# Mutating a minibinder against a DUF2147 domain-containing protein

The target is a DUF2147 domain-containing protein.

Target sequence: MRRFALAAATFALLVPAAHGQEYQGNWVCRDGSAQKAGILTLYGGVYGFAARTAGDTASGTGAITSYTDGVGFNDGPLRAARGIEAGRMVAGPSGGSAVQLETPDAILMLCTPL

Starting binder sequence: EEQKLVTLNIFLQDEDGEAKQHSFKYVVNSSSEIRLPYEFNKDKKIPKSDGKTYKTVKKGDKLKVEIEFPDGEIIEKTIKIEKIGDVKITIFIQ

Here is the predicted structure of the unmutated complex.
């Protein structure tokens, strides 16, 4: 099952014409085993990913498109090295917000506020 | 409380100079605590300033953190590694 969290965020599709940039900031990303994978930074139309491991090809910068329910990754190493195309805003495990990093077929990371 | 997108440049300082280790985007505000996104641990070797040799980071080693702002201003801070692992620093943005 995809994520009903996105469906719960459907109310947010009524976001005023304002920026509503809930995703903006620094996020600590963890993989499916809850191991720290890196730091995701989202700001305006730009992202950065600093992988935990030095030399990891997923580290770098790229462009994002802002959507009501998150971001789309337009280019850069998260897309090229990991196939990640979207960062969906979802409810975090401790409350608050999280960014769920997704390929077309899988959820790869869950990122919580740093 | 205005957020700004900066670039963090991290260097190992040694007796012969500085060796760039990584460069990261980061969002800061007026009183930001920066958690270095690059982990330094006892099993990882990083390049030294001579361009030829590598070392494992140890307690007591020095890092230079450059914070490059959108207007081109650069603020530098030298930190001494007190504990291997995740490193947090607090920087006041003037």
């Amino acid at each position: 099952m995809r994520r009903f969290a996105l469906a719960a965020a459907t109310f947010a599709l009524l976001v005023p014409a304002a920026h509503g940039q809930e995703y903006q900031g620094n996020w600590v990303c963890r993989d499916g085993s809850a191991q720290k994978a890196g730091i995701l930074t989202l700001y305006g139309g730009v992202y950065g990913f600093a992988a935990r491991t030095a030399g990891d090809t997923a580290s770098g910068t790229g462009a994002i498109t802002s959507y009501t329910d998150g971001v789309g990754f337009n280019d850069g190493p998260l897309r090229a090295a990991r196939g990640i195309e979207a960062g969906r805003m979802v409810a975090g495990p401790s409350g608050g917000s999280a960014v769920q990093l997704e390929t077309p077929d899988a959820i790869l990371m869950l990122c919580t506020p740093l | 409380e205005e957020q700004k997108l900066v670039t963090l440049n991290i260097f190992l300082q040694d007796e012969d100079g500085e060796a760039k280790q990584h460069s990261f985007k980061y969002v800061v505000n007026s009183s930001s605590e920066i958690r270095l996104p690059y982990e330094f641990n006892k099993d990882k070797k990083i390049p030294k300033s001579d361009g030829k040799t590598y070392k494992t980071v140890k307690k007591g080693d020095k890092l230079k953190v450059e914070i490059e702002f959108p207007d081109g201003e650069i603020i530098e801070k030298t930190i001494k590694i007190e504990k291997i692992g995740d490193v947090k620093i607090t920087i006041f943005i003037q």

All structures and effects on binding described here come from computation, not experiment.

## Candidate 1: p.Lys25Arg

The binder mutation p.Lys25Arg is evaluated against the starting design, and the predicted effect on binding is strongly unfavorable. Lys25, in binder strand 2, packs against target Gly48 and Thr61 and makes a backbone hydrogen bond to Thr41. Arginine keeps the charge, so its broader tip may be the difficulty, but the candidate cannot be placed reliably on the target. The starting design remains the template, the best design so far and the one to be mutated next.

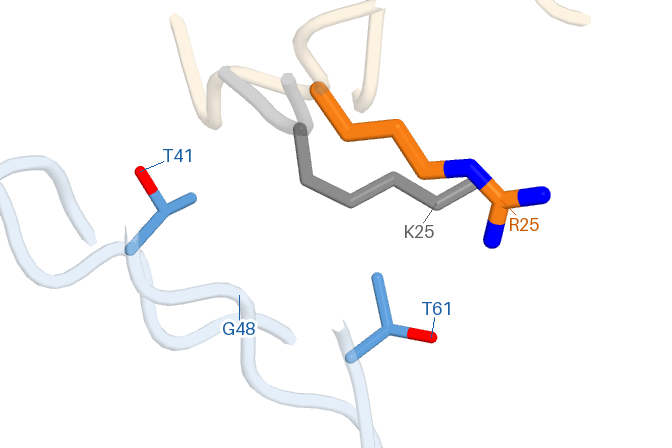
Here p.Lys25Arg is overlaid on the template's pose, with the old side chain gray, the new one orange and target Thr41, Gly48 and Thr61 blue. Each close-up shows one of several predicted models, with close polar atoms joined by dashes; the text goes by what most predictions agree on, which may be fewer bonds.

## Candidate 2: p.Leu5Lys and p.Phe24Trp

Modeling suggests that p.Leu5Lys with p.Phe24Trp greatly loosens binding relative to the template. Binder Leu5, in strand 1, rests against target Tyr43 and Val46, while binder Phe24, in strand 2, covers target Ala50. A charge at the first site or a larger ring at the second could disturb this nonpolar packing, but the effects cannot be separated.

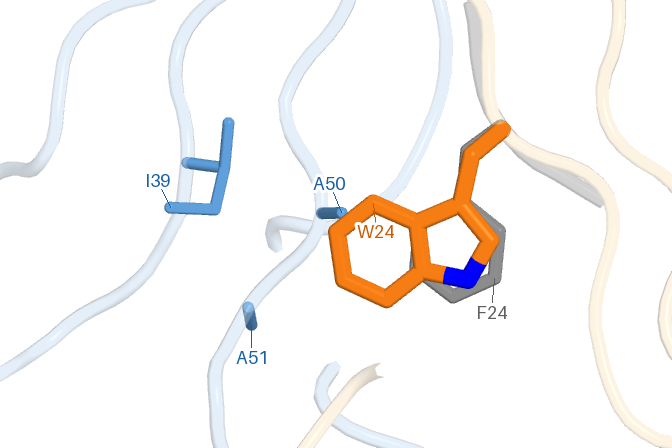
The p.Phe24Trp mutation is overlaid on the template's pose near target Ile39, Ala50 and Ala51.

## Candidate 3: p.Leu5Trp

Here p.Leu5Trp is examined, and predicted binding is sharply diminished. No dependable pose emerges, but the rigid indole plausibly fits poorly where leucine meets target Tyr43 and Val46.

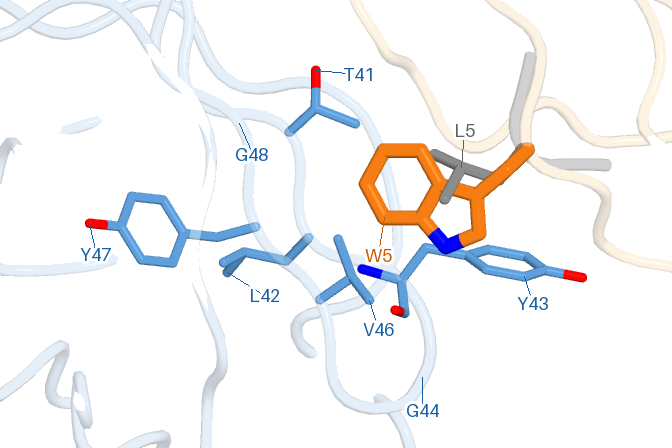
The p.Leu5Trp mutation is overlaid on the template's pose near target Thr41, Tyr43 and Val46.

## Candidate 4: p.Leu5Met

With p.Leu5Met, the modeled complex seems more loosely bound, a plain loss though smaller than with tryptophan. Methionine is nonpolar and close to leucine in size, but unbranched. Its contacts are uncertain, yet the result suggests that target Tyr43 and Val46 select for shape as well as hydrophobicity.

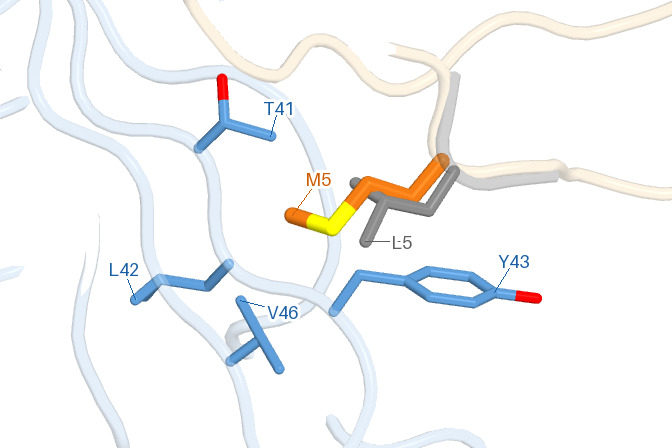
The p.Leu5Met mutation is shown with target Thr41, Leu42, Tyr43 and Val46.

## Candidate 5: p.Tyr26Asn and p.Tyr38Trp

The pair p.Tyr26Asn and p.Tyr38Trp is assessed, and the prediction is strongly unfavorable. Binder Tyr26, in strand 2, lies against target Asn26 and Leu114, and binder Tyr38, in strand 3, meets target Ala54. Asparagine offers less packing surface and tryptophan needs more room, so either could be responsible.

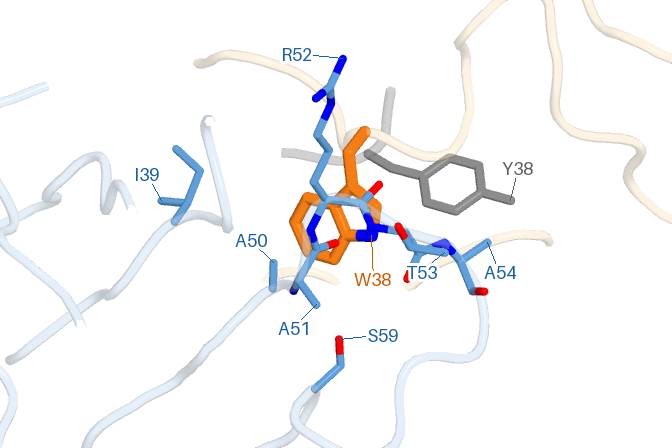
The p.Tyr38Trp mutation is overlaid on the template's pose beside target Ala50 through Ala54.

## Candidate 6: p.Leu5Thr and p.Val27Glu

The model suggests that p.Leu5Thr with p.Val27Glu loosens binding severely. Both original residues touch target Tyr43. Val27, in binder strand 2, also contacts target Gly25 and Thr41 and makes a backbone hydrogen bond to Asn26. The polar replacements may be costly to bury in this shared patch.

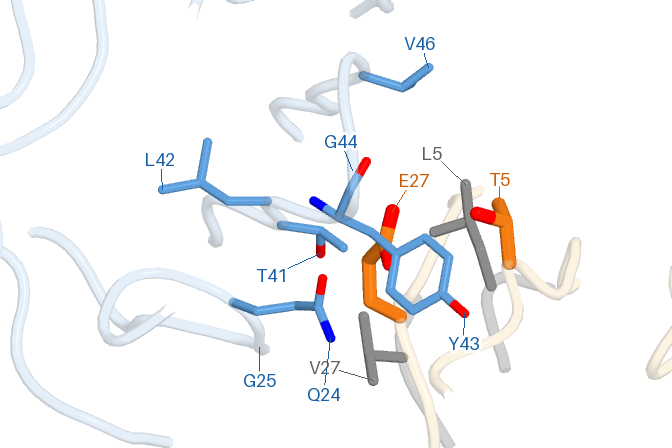
Both p.Val27Glu and p.Leu5Thr are overlaid on the template's pose near target Gly25, Thr41, Tyr43 and Val46.

## Candidate 7: p.Phe24Leu and p.Glu39Arg

Here p.Phe24Leu and p.Glu39Arg are examined together, and computed binding is greatly diminished. Leucine replaces the ring over target Ala50. Glu39, in binder strand 3, forms a salt bridge with target Arg52, which an arginine would be expected to repel. Without a reliable pose or separate tests, the loss belongs to the pair.

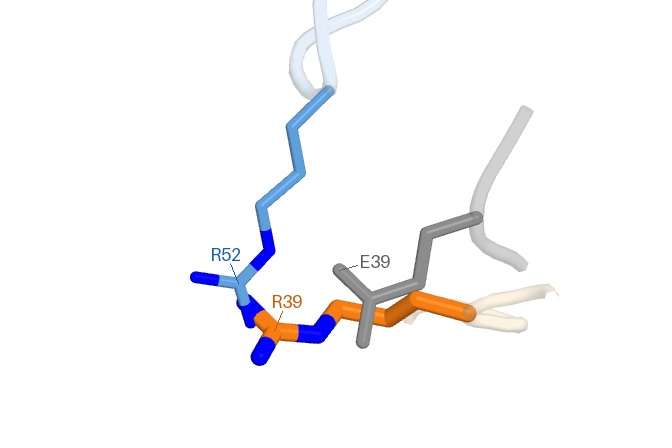
The p.Glu39Arg mutation is overlaid on the template's pose beside target Arg52.

## Candidate 8: p.Lys25Gln and p.Tyr38Ile

With p.Lys25Gln and p.Tyr38Ile, the predicted complex seems more loosely bound. The binder gives up a long, charged side chain near target Gly48 and Thr61 and an aromatic ring near target Ala54. Where the replacements settle is unresolved, as is which matters more.

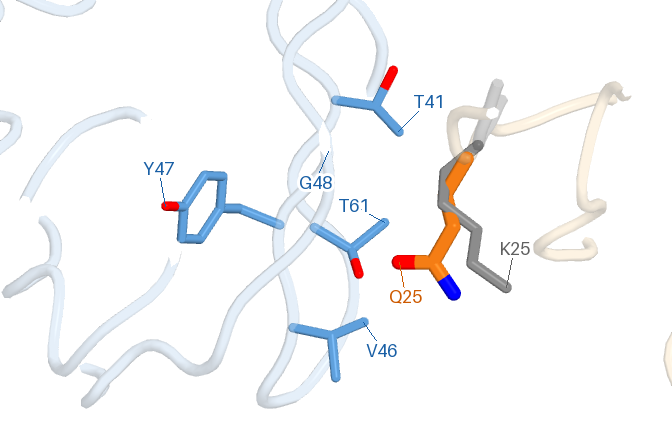
The p.Lys25Gln mutation is shown with target Thr41, Tyr47, Gly48 and Thr61.

## Candidate 9: p.Leu5Lys and p.Pro37Asp

The combination of p.Leu5Lys and p.Pro37Asp is evaluated, and the computed verdict is strongly unfavorable. Pro37, in binder strand 3, sits against target Ile39 and Ala50. Lysine again brings a charge to the site facing target Tyr43 and Val46, which could account for the loss, so aspartate's own effect is unknown.

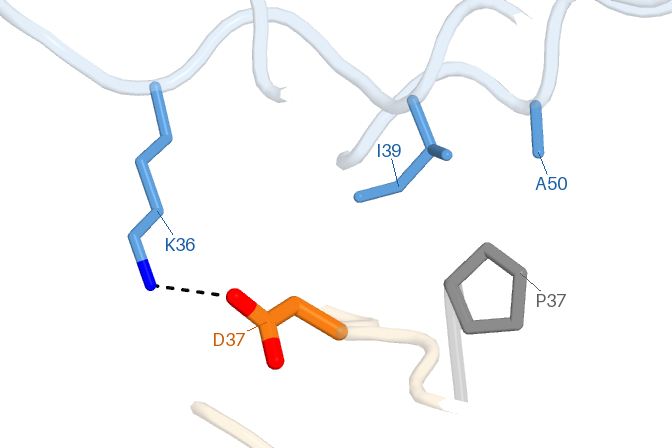
The p.Pro37Asp mutation is shown with target Lys36, Ile39 and Ala50.

## Candidate 10: p.Leu5Val

Modeling indicates that p.Leu5Val greatly loosens binding versus the template, still the starting design. Valine is shorter than leucine and may not reach target Tyr43 and Val46, though its placement is uncertain. Larger, unbranched and shorter replacements all lose, suggesting a close match to leucine's shape.

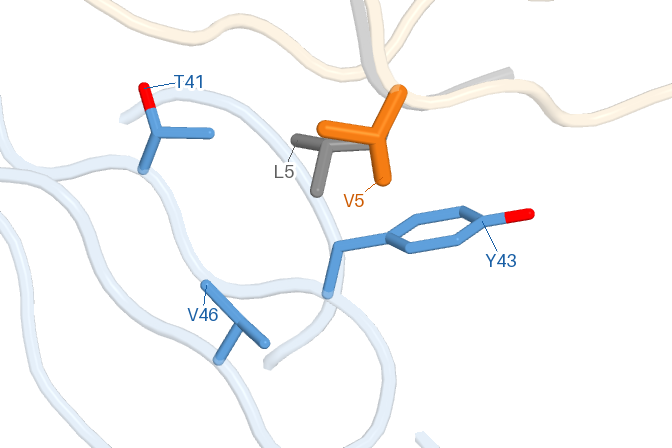
The p.Leu5Val mutation is overlaid on the template's pose near target Thr41, Tyr43 and Val46.

## Candidate 11: p.Pro37Glu

Here p.Pro37Glu is examined, and predicted binding is greatly enhanced. Proline's contacts with target Ile39 and Ala50 give way to salt bridges with target Lys36 and Arg52, plus packing against Lys36. A carboxylate able to reach both positive groups probably drives the gain.

The interface also shifts. Binder His22 and Phe24 gain contacts with target Ser59 and Gly60, respectively, while binder Leu5 leaves target Val46 and binder Glu39 loses its bridge to target Arg52. This candidate becomes the template.

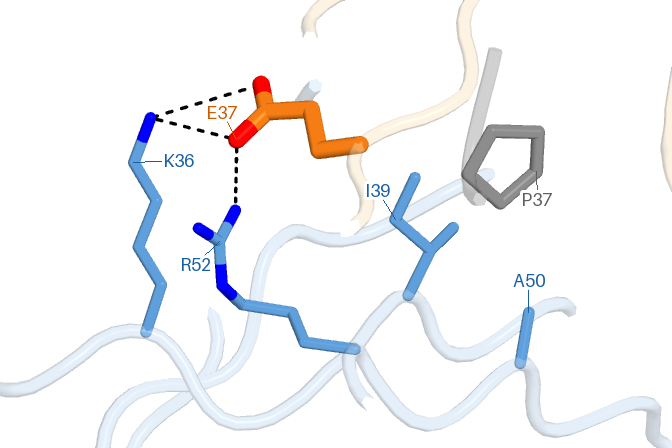
The p.Pro37Glu mutation is shown with target Lys36, Ile39, Ala50 and Arg52.

## Candidate 12: p.His22Phe

With p.His22Phe, the modeled complex seems more tightly bound. His22, in binder strand 2, hydrogen-bonds to target Ser59 and the Gly55 backbone. Phenylalanine forfeits those bonds and lies against target Ala50 and Ser59, so covering nonpolar surface may be worth more here than polar bonds that compete with water.

Elsewhere, binder Glu39 gains a backbone hydrogen bond with target Ala54, binder Lys44 meets target Gly55, and binder Lys88 moves clear of the like-charged target Lys36. The mutation is carried forward.

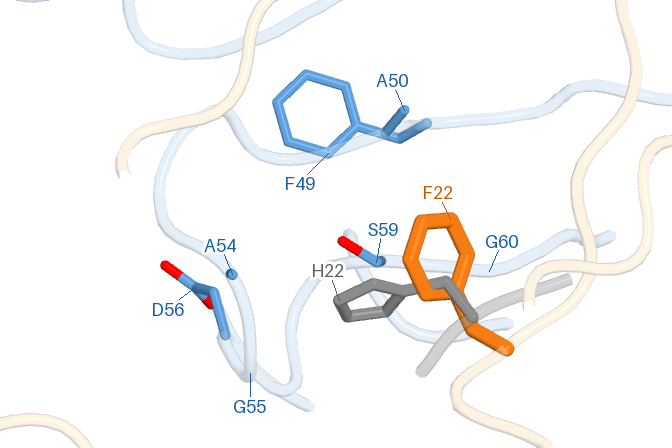
The p.His22Phe mutation is shown with target Ala50, Gly55 and Ser59.

## Candidate 13: p.Arg35Glu

When p.Arg35Glu is evaluated, the prediction is strongly unfavorable. At this position in binder strand 3, both side chains only graze target Ile39 and Leu114, so local contacts do not explain the loss. It may be indirect, as binder Gln3 loses its packing with target Tyr43, and binder Val27 with target Thr41.

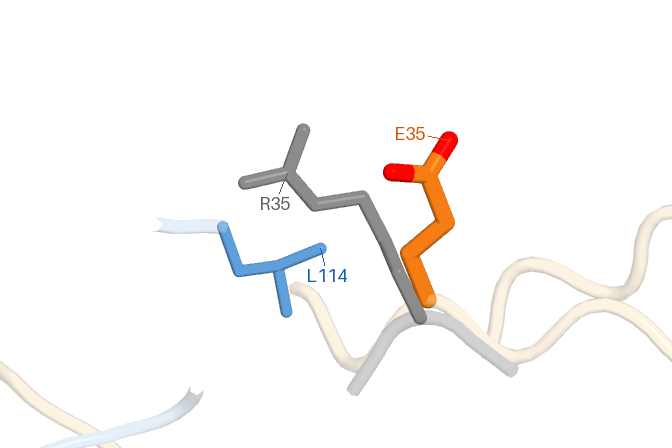
The p.Arg35Glu mutation is shown with target Leu114.

## Candidate 14: p.Phe24Ile and p.Tyr38Glu

The model suggests that p.Phe24Ile with p.Tyr38Glu sharply loosens binding. In the template, Phe24 covers target Gly48, Phe49 and Ala50, whereas binder Tyr38 only brushes target Ala50, Ala51 and Arg52. Branching close to the backbone at the first site or a charge at the second may interfere, but no trustworthy pose distinguishes them.

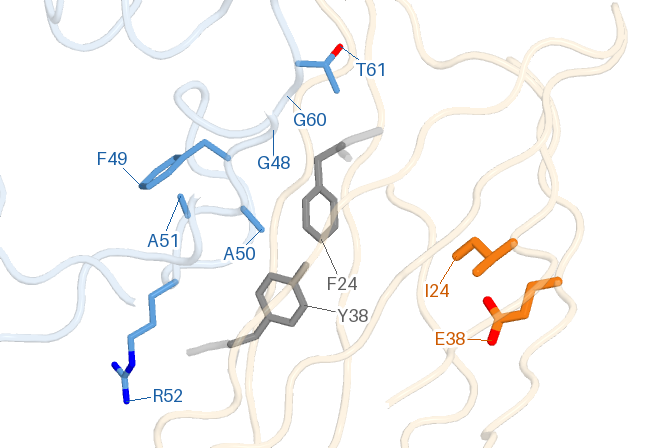
Both p.Phe24Ile and p.Tyr38Glu are overlaid on the template's pose along target Gly48 through Arg52.

## Candidate 15: p.Tyr26Ile

Here p.Tyr26Ile is examined alone, and expected binding is greatly diminished. Although the new contacts are unresolved, isoleucine probably cannot span target Asn26 and Leu114 as the long, flat tyrosine does. The earlier loss involving the short asparagine fits this reading.

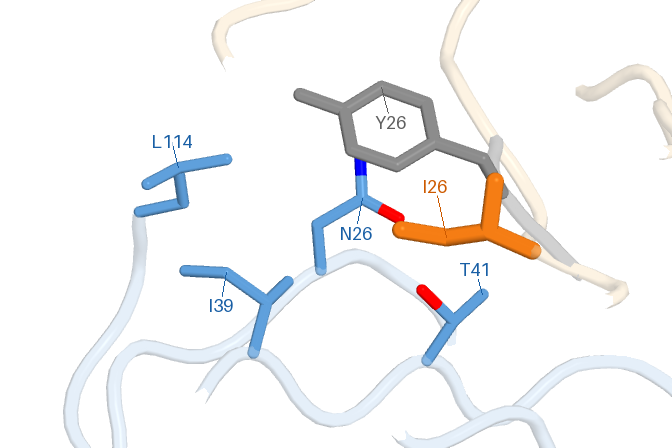
The p.Tyr26Ile mutation is overlaid on the template's pose near target Asn26, Ile39, Thr41 and Leu114.

## Candidate 16: p.Lys25Pro and p.Arg35Glu

With p.Lys25Pro and p.Arg35Glu, the modeled complex seems about as tightly bound as the template. Proline preserves lysine's backbone hydrogen bond to target Thr41 and its contacts with Tyr47 and Thr61, and adds packing against Thr41 and Gly48. Binder Ser23 gains a backbone hydrogen bond to target Thr61. However, the contacts lost in candidate 13 are lost again, and binder Phe24 leaves target Phe49.

Because p.Arg35Glu alone is very costly, proline appears to compensate, perhaps through its closer packing. It is untested by itself, and neither mutation is kept.

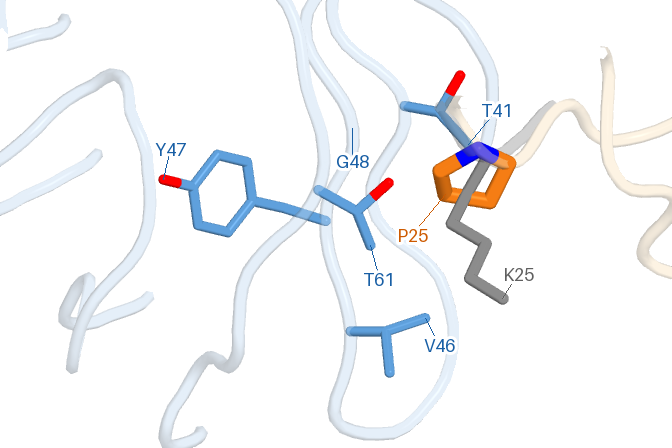
The p.Lys25Pro mutation is shown with target Thr41, Tyr47, Gly48 and Thr61.

## Candidate 17: p.Gln3Phe and p.Lys25Asn

The pair p.Gln3Phe and p.Lys25Asn is assessed, and the computed effect is strongly unfavorable. Gln3, in a binder loop, packs against target Tyr43, which phenylalanine scarcely meets. Binder Asn25 retains the backbone bond to target Thr41 and contact with Thr61, but loses Tyr47. Reduced packing at either site could contribute.

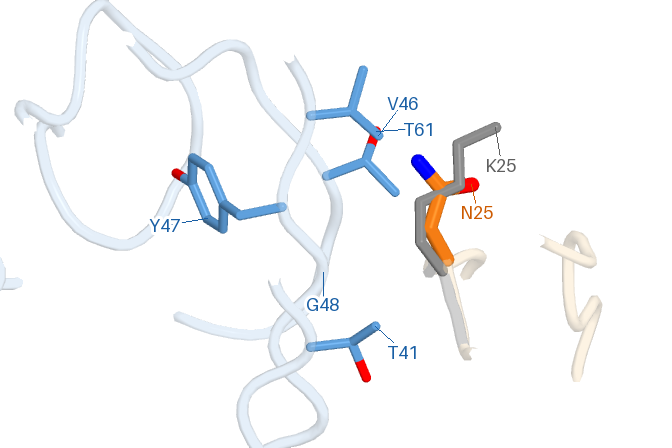
The p.Lys25Asn mutation is shown with target Thr41, Tyr47 and Thr61.

## Candidate 18: p.Phe24Ala and p.Tyr38Phe

The modeled complex suggests that p.Phe24Ala with p.Tyr38Phe tightens binding. Alanine gives up the ring's packing over target Gly48, Phe49 and Ala50 and only skims the surface. Binder Phe38, like the tyrosine it replaces, makes little contact.

Binder Lys25 takes over from Val27 in packing against target Thr41, and binder Glu39 settles against target Arg52, although binder Lys44 leaves target Gly55. Removing bulk may let neighboring residues seat better. Both mutations enter the template.

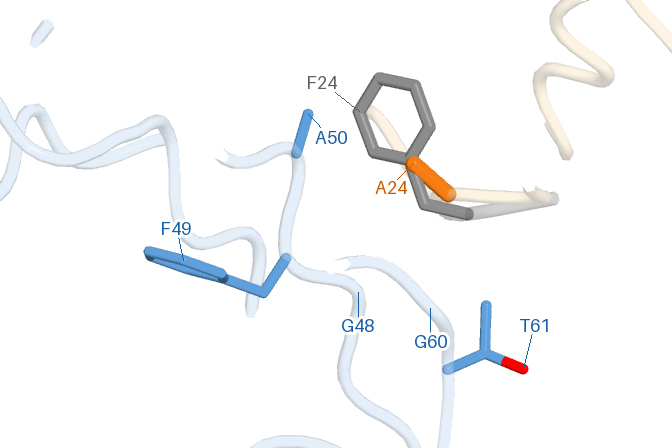
The p.Phe24Ala mutation is shown with target Gly48, Phe49, Ala50, Gly60 and Thr61.

## Candidate 19: p.Ala24Phe

Here the reversion p.Ala24Phe is examined, and predicted binding is diminished. The restored ring contacts target Gly48, Phe49, Ala50 and Gly60. Yet neighboring binder Lys25 loses its packing against target Thr41 and Gly48, despite gaining a backbone hydrogen bond to Thr61.

With binder Phe38 held constant, this comparison isolates alanine's advantage. A side chain can apparently make more contacts itself while worsening its neighbor's fit. The template keeps Ala24.

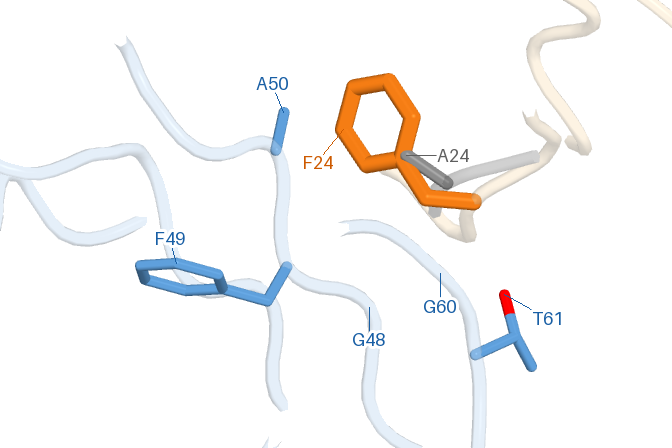
The p.Ala24Phe mutation is shown with target Gly48, Phe49, Ala50, Gly60 and Thr61.

## The design with p.His22Phe, p.Phe24Ala, p.Pro37Glu and p.Tyr38Phe

Candidate 18 is the best overall. Its interface is modeled with confidence, and its predicted binding is far better than that of the starting design.

Final binder sequence: EEQKLVTLNIFLQDEDGEAKQFSAKYVVNSSSEIRLEFEFNKDKKIPKSDGKTYKTVKKGDKLKVEIEFPDGEIIEKTIKIEKIGDVKITIFIQ

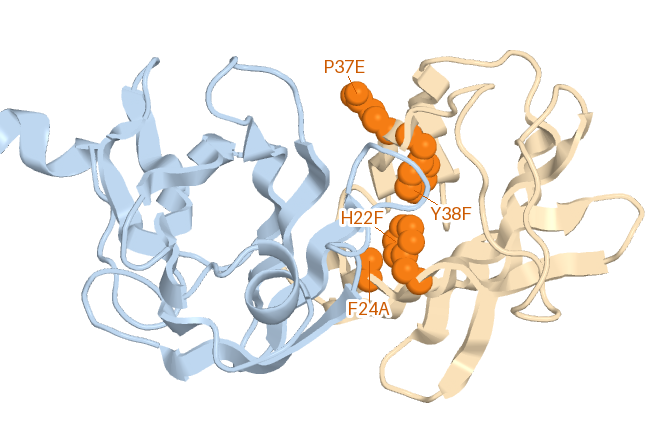
The whole complex shows the target in pale blue and the binder in pale orange, with the side chains from p.His22Phe, p.Phe24Ala, p.Pro37Glu and p.Tyr38Phe as orange spheres.

## What this target wants from a binder

The predictions favor an interface carried mainly by binder strands 2 and 3. In strand 3, they favor glutamate at position 37, bridging target Lys36 and Arg52. Binder Asp86 also pairs with target Arg52, and the backbone of binder Glu39 bonds to those of target Arg52 and Ala54. Negative charge does not help everywhere: binder position 35, beside target Leu114, does much better with arginine than with glutamate. Phenylalanine is acceptable at binder position 38, though its own benefit is unproven.

In strand 2, the predictions favor phenylalanine at 22 against target Ala50 and Ser59, a small alanine at 24, and tyrosine at 26 across target Asn26 and Leu114. Binder position 25 does well with lysine packed among target Thr41, Tyr47, Gly48 and Thr61, and proline is a possible alternative. Around target Tyr43, the favored design retains Gln3, Leu5 and Val27, with the firmest evidence for leucine.

In the binder, the predictions argue against reshaping Leu5, placing arginine at 25, removing the ring at 26 or, once Phe38 is present, restoring the ring at 24.